# Exploring a nanobody interface, variant by variant

The target is a bacterial PTS EIIA type-2 domain-containing protein.

Target sequence: MKIDEILKKESVIPDLAGKNKPEVIKEMAQCLKKNNIIKNDQALFETLMEREKLGSTGIGENVAIPHGKSDEVTKIITVFARSLNGVDFESLDQKPVHFVCMVIAPAHSTGQHLKVLARISRLFKNQGLREGVLKSENSDAIYSILLEEDSKFI

Starting nanobody binder, numbered sequentially along the chain: QVQLQESGGGLVQAGGSLRLSCAASGRTYSVDKYGWFRQAPGTEREFVAAIYPSVDYTYYADSVKGRFTISIDKAKNTVYLQMNSLKPEDTAVYYCAAKDVNDLRPIFQYWGQGTQVTVSS

Predicted starting complex, target first:
């Protein structure tokens, strides 16, 4: 499943205001409400934070992939966000997170989101991509770089 | 620097209640998380509860969930731990802790001196 199928341009946050894990997750859930993708951003925030309690989704390499299920979506959707200064996401490598990709799956999905998580992880192993995202001027530039790099994979 | 001072400890009967206070002073505007920890004699310090004030998000150790409530009075920079249904196992020195938002490590940088809680059967 390619990134352009699950990430809308309007769901790119170029400058996170949140300074820690709960603030970032709340800000990204609010993005989905602002874009009329979900109605209850508080419920989504709580679901995502409950998932984080099982183990941080800060997977290293400055990347976090918070994820959860919602009854409000019929297909997998994502939100991408950049933090220029970094965020304490409680990552296992104890390093700051600069790239957050939130993945929301339908309540009854049976693991298709795992392929999305793997694709995002693979994409962000590319240091050139990480540097390019950090240097991007705005959300449109970030979106274009993500799609361009993703186009190199089947 | 942030300074933390706990108060409100004491002796209480099992089943009773107690409220701890933690007064924070100094550069408190830079604190993004407060926590409570406890240490009984001969044991390691253990997590009890935490709060992120900006979003009022709280979480608890399993051993105290449903019995203890962390809260904050932001105007007073004072963190509370309401302890209900106390058990002898809750006997410990209780420490308040604070995390600076500018330190991106997932650790607490500031600690209080502690307040003793003793629960008698």
């Amino acid at each position: 499943m390619k990134i352009d199928e699950i990430l809308k341009k309007e769901s790119v946050i170029p400058d996170l205001a949140g300074k820690n894990k709960p603030e970032v997750i709340k800000e990204m859930a609010q993005c989905l409400k602002k874009n009329n993708i979900i109605k209850n951003d508080q419920a989504l925030f709580e679901t995502l934070m409950e998932r984080e309690k099982l183990g941080s989704t800060g997977i290293g390499e400055n990347v976090a992939i918070p994820h959860g299920k919602s009854d409000e979506v019929t297909k997998i959707i994502t939100v991408f966000a950049r933090s220029l200064n970094g965020v304490d996401f409680e990552s296992l490598d104890q390093k700051p997170v600069h790239f957050v990709c939130m993945v929301i799956a339908p309540a009854h999905s049976t693991g298709q989101h795992l392929k999305v998580l793997a694709r995002i992880s693979r994409l962000f192993k590319n240091q050139g991509l990480r540097e390019g995202v950090l240097k991007s001027e705005n959300s449109d530039a970030i979106y274009s770089i993500l799609l361009e790099e993703d186009s190199k994979f089947i | 620097q942030v300074q933390l001072q706990e108060s409100g400890g004491g002796l209480v009967q099992a089943g009773g209640s107690l409220r701890l206070s933690c007064a924070a002073s100094g550069r408190t505007y830079s604190v993004d998380k407060y926590g409570w920890f406890r240490q009984a004699p001969g044991t390691e310090r253990e997590f009890v509860a935490a709060i992120y004030p900006s979003v009022d998000y709280t979480y608890y150790a399993d051993s105290v969930k449903g019995r203890f409530t962390i809260s904050i009075d932001k105007a007073k920079n004072t963190v509370y731990l309401q302890m209900n249904s106390l058990k002898p196992e809750d006997t410990a020195v209780y420490y308040c802790a604070a995390k600076d938002v500018n330190d991106l490590r997932p650790i607490f940088q500031y600690w209080g001196q502690g307040t003793q809680v003793t629960v008698s059967s």

All structures here are models, and every gain, loss or tie in binding is computed rather than measured.

## 1. Tyr52 to Met

What is the expected effect on binding of changing the binder's Tyr52 to Met?

Prediction: Probably much weaker binding. In CDR2, Tyr52 rests against the target's Asn20 and Pro22 and hydrogen-bonds to its Glu90. Methionine has neither the ring nor the hydroxyl, which may be why no reliable complex emerges. The starting design remains the running best.

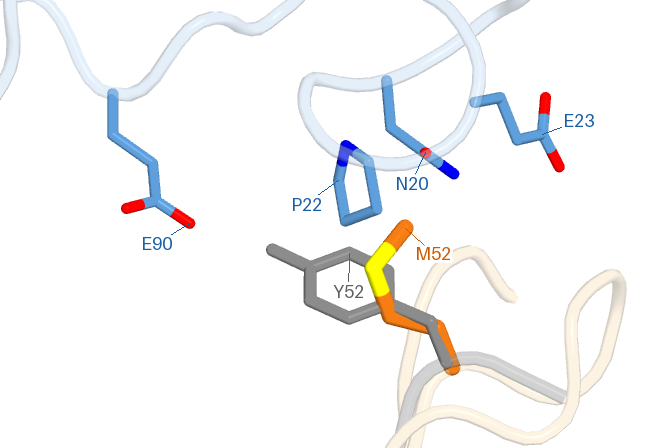
Tyr52 to Met, overlaid on the earlier pose near Asn20, Pro22 and Glu90, with the old side chain gray, the new one orange and target residues blue. The close-ups each come from a single predicted structure, whose polar contacts are dashed; some don't hold up in repeat predictions, and the text doesn't count them.

## 2. Lys99 to His, Arg105 to Lys

Are Lys99 to His and Arg105 to Lys, both in CDR3, together enhancing, neutral or detrimental?

Prediction: Strongly detrimental, with no convincing pose. Lys99 forms a salt bridge with the target's Asp88, which Arg105 only grazes. Shorter and mostly uncharged, histidine is unlikely to keep that bridge, though either change could be responsible.

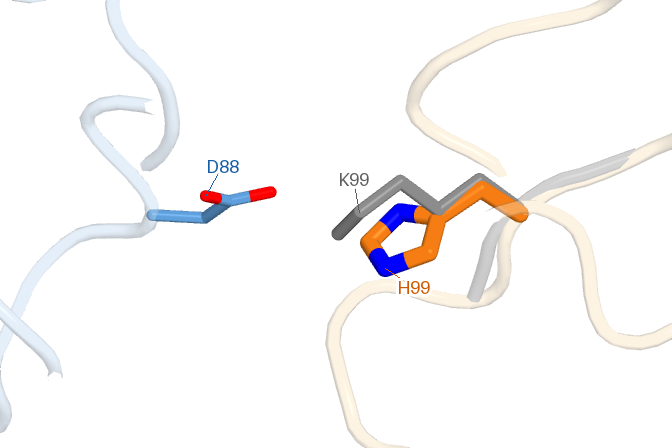
Lys99 to His, overlaid on the earlier pose beside the target's Asp88.

## 3. Tyr59 to Glu

Is binding better after Tyr59 to Glu in CDR2?

Prediction: Yes, much better. Tyr59 only brushes the target's Lys53 and Glu90, so there is little packing to lose. The new glutamate sits near Glu90, however, and like charges should repel, so the contacts do not explain the gain. Glu59 is carried forward in the new running best.

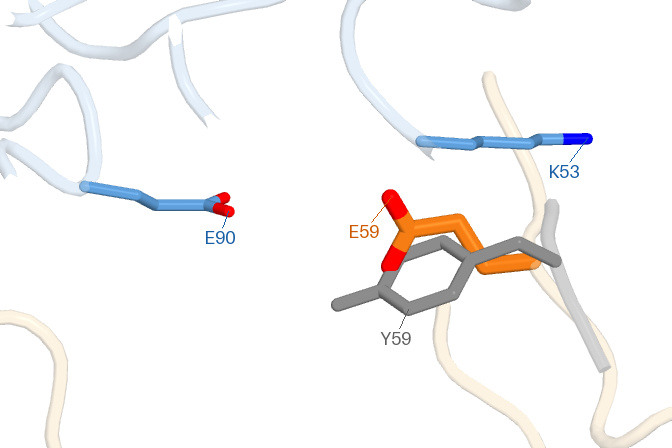
Tyr59 to Glu, with the target's Lys53 and Glu90.

## 4. Ser54 to Gly, Tyr57 to His

With Ser54 to Gly and Tyr57 to His in CDR2, does the variant bind less well than the running best?

Prediction: Yes, less well. Glycine gives up Ser54's hydrogen bond to the target's Glu23. His57 still lies against the target's Pro22, Phe45 and Met49, but offers this hydrophobic patch a smaller, more polar ring. Either could account for the decline, and neither is kept.

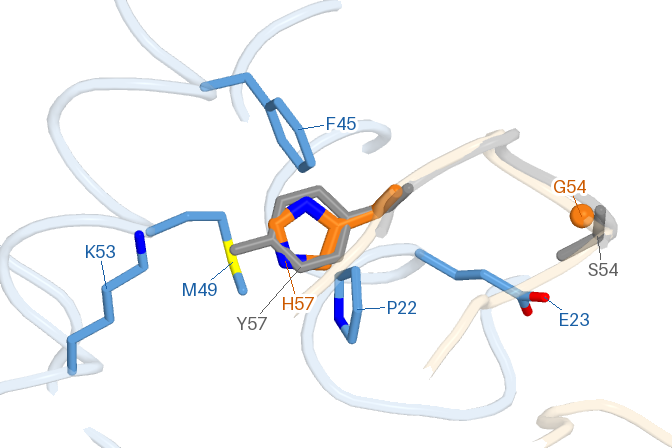
Ser54 to Gly and Tyr57 to His, with the target's Pro22, Glu23, Phe45 and Met49.

## 5. Leu104 to Pro

What should Leu104 to Pro, in CDR3, do to binding?

Prediction: Probably weaken it sharply. Leucine nestles against the target's Gly86, Val87 and Pro96, whereas proline reaches only Pro96. Lost hydrophobic packing and a more constrained backbone plausibly outweigh the relief of a like-charge approach between binder Lys65 and target Lys53. Leu104 stays.

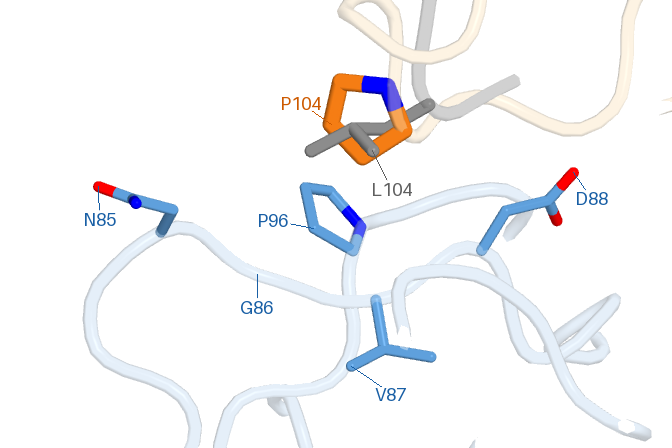
Leu104 to Pro, with the target's Gly86, Val87 and Pro96.

## 6. Val55 to Pro, Leu104 to Ser

Do Val55 to Pro and Leu104 to Ser enhance affinity, preserve it or reduce it?

Prediction: They reduce it. In CDR2, Pro55 keeps valine's contacts with the target's Glu23 and Lys26 and adds Pro22. Ser104 leaves leucine's patch for the target's Gln94 and Lys95.

Elsewhere, binder Ser54 gains a backbone hydrogen bond to target Asn20, and binder Arg105 settles against Gln94. Binder Glu59 no longer crowds Glu90, but binder Asp32 now approaches the like-charged Asp88. Losing leucine's packing is a plausible cause, though it is not isolated here. Both changes are dropped.

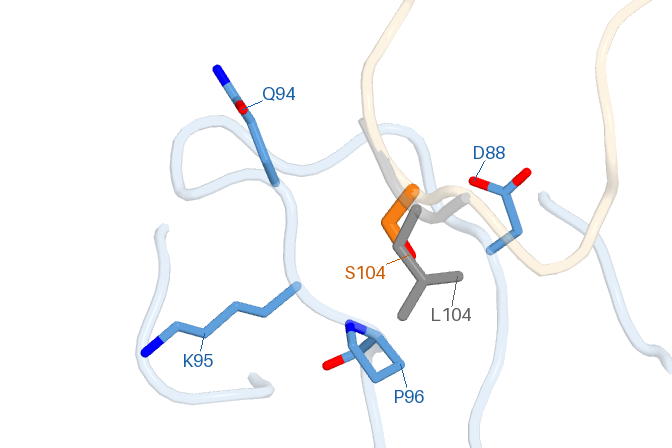
Leu104 to Ser, with the old binder overlaid on the new pose near the target's Gln94, Lys95 and Pro96.

## 7. Asp32 to Asn

Does Asp32 to Asn, in CDR1, improve binding?

Prediction: No, it is about the same. Aspartate hydrogen-bonds to the target's Asn20, while its neutral counterpart only skims Lys19, Asn20 and Glu23. That bond appears dispensable, but with no gain the running best keeps Asp32.

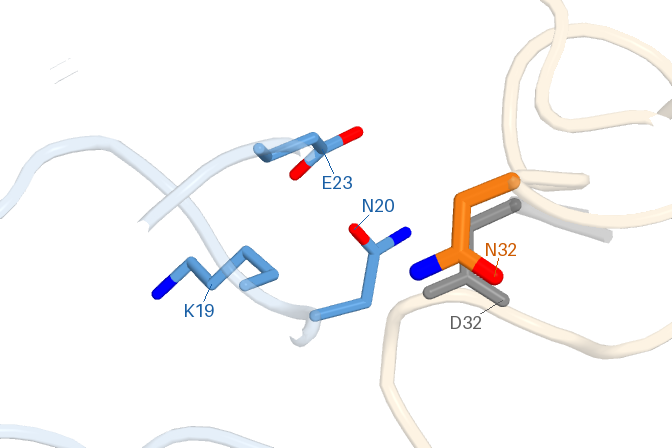
Asp32 to Asn, with the target's Lys19, Asn20 and Glu23.

## 8. Asp32 to Asn, Arg105 to His

Does a variant pairing Asp32 to Asn with Arg105 to His bind less well than the running best?

Prediction: Yes, far less well, and its placement is uncertain. Since Asn32 alone is tolerated, suspicion falls on His105 or the combination. Arg105 makes only glancing contact with the target's Asp88 and Gln94, too little to explain such a drop. Neither change is kept.

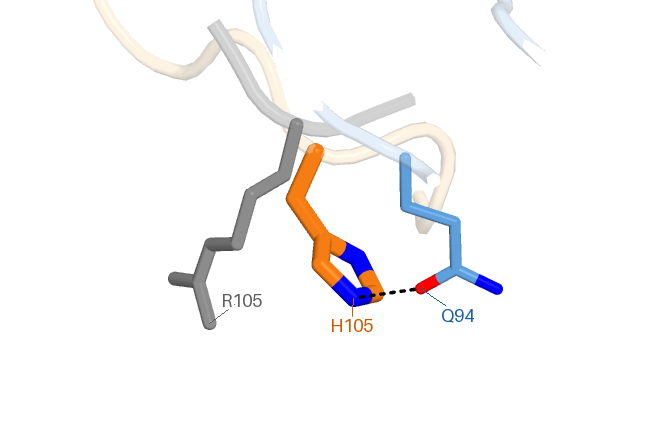
Arg105 to His, beside the target's Gln94.

## 9. Tyr52 to Ser, Pro106 to Tyr

What binding outcome is expected from Tyr52 to Ser with Pro106 to Tyr?

Prediction: Probably a large loss, with no dependable pose. Serine has a hydroxyl but lacks tyrosine's reach toward the target's Glu90 and its ring against Pro22. In CDR3, a bulky aromatic replaces the compact proline that sits against Glu90 and Gln94. The effects cannot be separated, and the running best stands.

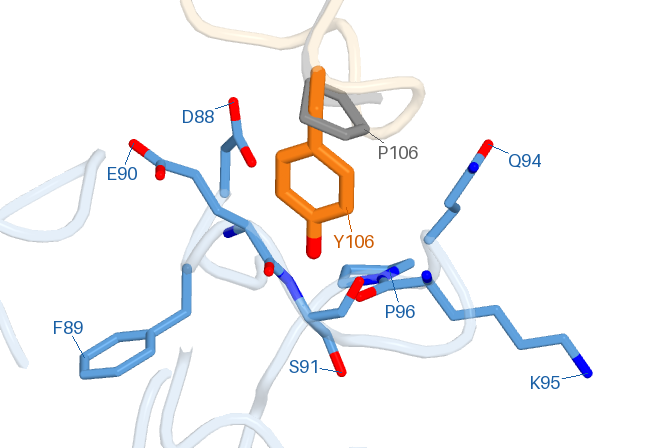
Pro106 to Tyr, overlaid on the earlier pose near the target's Asp88, Glu90 and Gln94.

## 10. Tyr52 to Asp

How does Tyr52 to Asp rate for affinity: enhancing, neutral or detrimental?

Prediction: Highly detrimental, and no credible complex forms. Aspartate removes the ring that covers the target's Asn20 and Pro22, and as an acid it makes a poor hydrogen-bond partner for Glu90. Tyr52 stays.

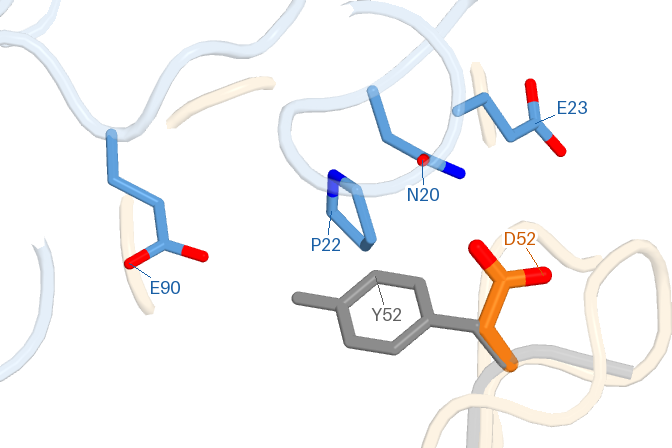
Tyr52 to Asp, overlaid on the earlier pose near the target's Asn20, Pro22, Glu23 and Glu90.

## 11. Tyr52 to Lys

Is binding better with Tyr52 to Lys?

Prediction: No, it is far worse. Lysine could in principle pair with the target's Glu90, yet the variant finds no settled pose and is dropped. With hydrophobic, acidic and basic replacements all faring badly, the site seems to need tyrosine's flat ring, its well-placed hydroxyl, or both.

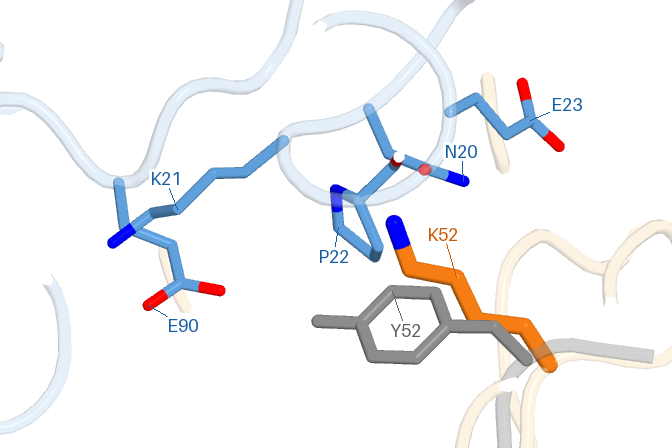
Tyr52 to Lys, overlaid on the earlier pose near the target's Asn20, Pro22, Glu23 and Glu90.

## 12. Val101 to Asp, Arg105 to His

Do Val101 to Asp and Arg105 to His leave binding weaker than in the running best?

Prediction: Yes, much weaker, with no trustworthy pose. In CDR3, Val101 leans on the target's Lys19, so an acid might seem a natural fit. But it arrives with His105, which replaces arginine near Asp88 and Gln94 and also appears in variant 8's steep decline. Asp101 cannot be judged alone, and neither change is kept.

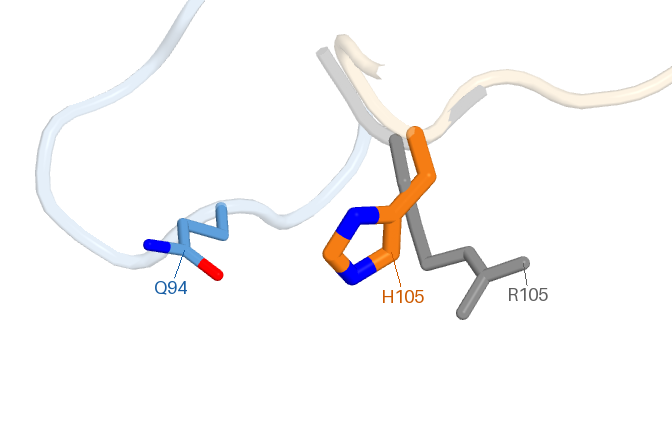
Arg105 to His, with the target's Gln94.

## 13. Lys33 to Gly, Ser54 to Asn

What is the likely result of Lys33 to Gly together with Ser54 to Asn?

Prediction: Greatly diminished binding, without a clear pose. Lys33, in CDR1, forms a salt bridge with the target's Glu90 in the starting design but only grazes it in the running best. Glycine removes that charge and may loosen the loop, while the larger Asn54 may disturb serine's hydrogen bond to Glu23. Both changes are discarded.

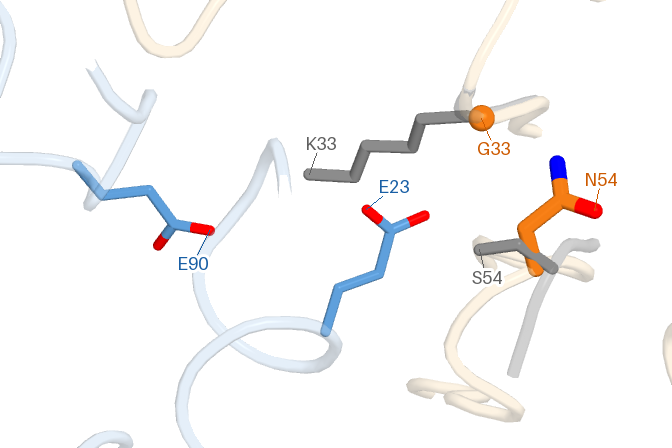
Lys33 to Gly and Ser54 to Asn, overlaid on the earlier pose with the target's Glu23 and Glu90.

## 14. Ser54 to Glu, Arg105 to Ile

Is the pairing of Ser54 to Glu and Arg105 to Ile helpful, neutral or harmful to affinity?

Prediction: Very harmful. Glu54 presses against the target's Glu23, putting an acid where serine offered a hydrogen bond. Ile105 keeps arginine's light touch on Asp88 and Gln94 but lacks its charge, and binder Pro106 loses its packing with Gln94. Both changes make the binder less positive beside an acidic surface, which may explain the drop. Neither is kept.

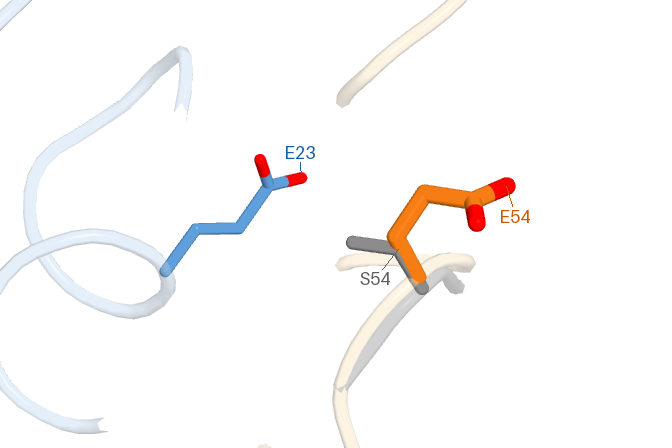
Ser54 to Glu, beside the target's Glu23.

## 15. Tyr57 to Met

Does binding improve after Tyr57 to Met?

Prediction: No, it is much worse, and the pose becomes unreliable. Tyr57 covers the target's Pro22, Phe45 and Met49. Methionine is hydrophobic too, but His57 in variant 4 holds those contacts, which suggests that a flat ring matters here. Tyr57 stays.

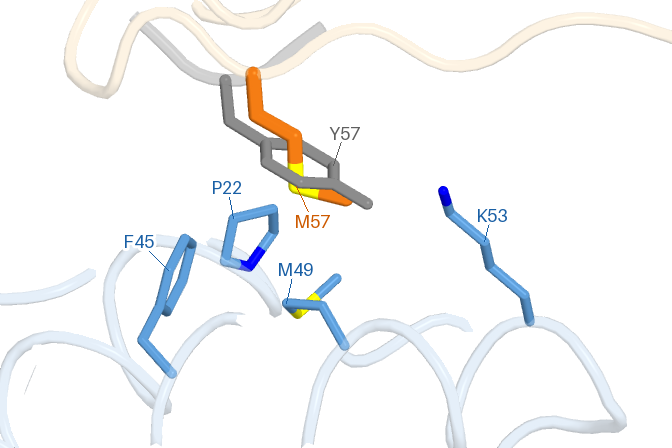
Tyr57 to Met, with the target's Pro22, Phe45 and Met49.

## 16. Val101 to Ser, Pro106 to Asn

With Val101 to Ser and Pro106 to Asn, does the variant bind less well than the running best?

Prediction: No, it binds better. Ser101 has only a faint contact with the target's Lys19, where valine packed, and Asn106 keeps proline's contact with Glu90 but not Gln94. Binder Ser54 now fits more closely against Glu23, and binder Asn102 hydrogen-bonds to Lys19. Small polar residues may suit these charged surroundings, though neither change can be credited alone. Both are carried forward.

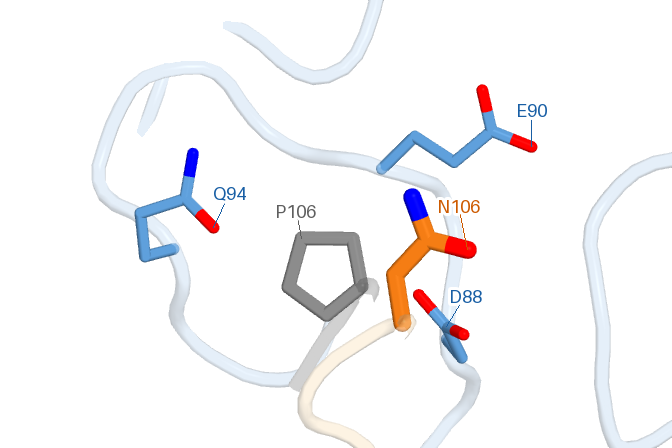
Pro106 to Asn, with the target's Asp88, Glu90 and Gln94.

## What this target wants from a binder

The best design overall is variant 16, carrying Tyr59 to Glu, Val101 to Ser and Pro106 to Asn. It is predicted to bind far better than the start, with moderate confidence in the modelled interface.

Final sequence: QVQLQESGGGLVQAGGSLRLSCAASGRTYSVDKYGWFRQAPGTEREFVAAIYPSVDYTEYADSVKGRFTISIDKAKNTVYLQMNSLKPEDTAVYYCAAKDSNDLRNIFQYWGQGTQVTVSS

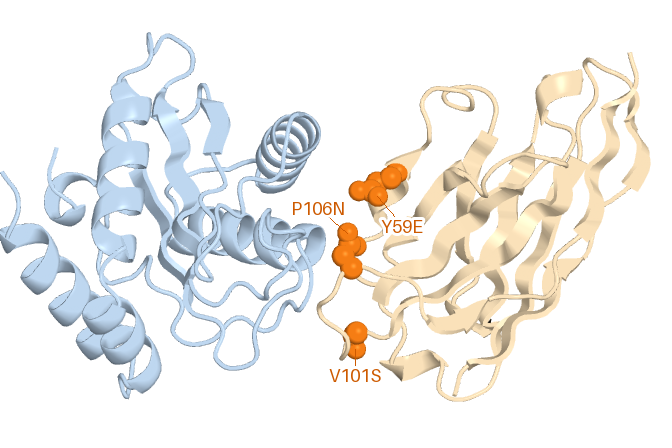
The final complex, with the target pale blue, the binder pale orange and the side chains that differ from the start as orange spheres.

The predictions favor three binder anchors: Tyr52 against the target's Asn20 and Pro22, with its hydroxyl reaching Glu90; an aromatic Tyr57 on Pro22, Phe45 and Met49; and a hydrophobic Leu104 on Gly86, Val87 and Pro96.

Around them, the models favor Glu59, for reasons the contacts leave open, and the small polar pair Ser101 and Asn106. Ser54 facing the target's Glu23, Lys99 bridging to Asp88, and Arg105 also look worth keeping, though each is changed only alongside another residue. Position 32 accepts Asp or Asn.

The predictions argue against removing the rings at 52 and 57 or shortening the side chain at 104 and, more tentatively, against an acid at 54 or histidine at 105.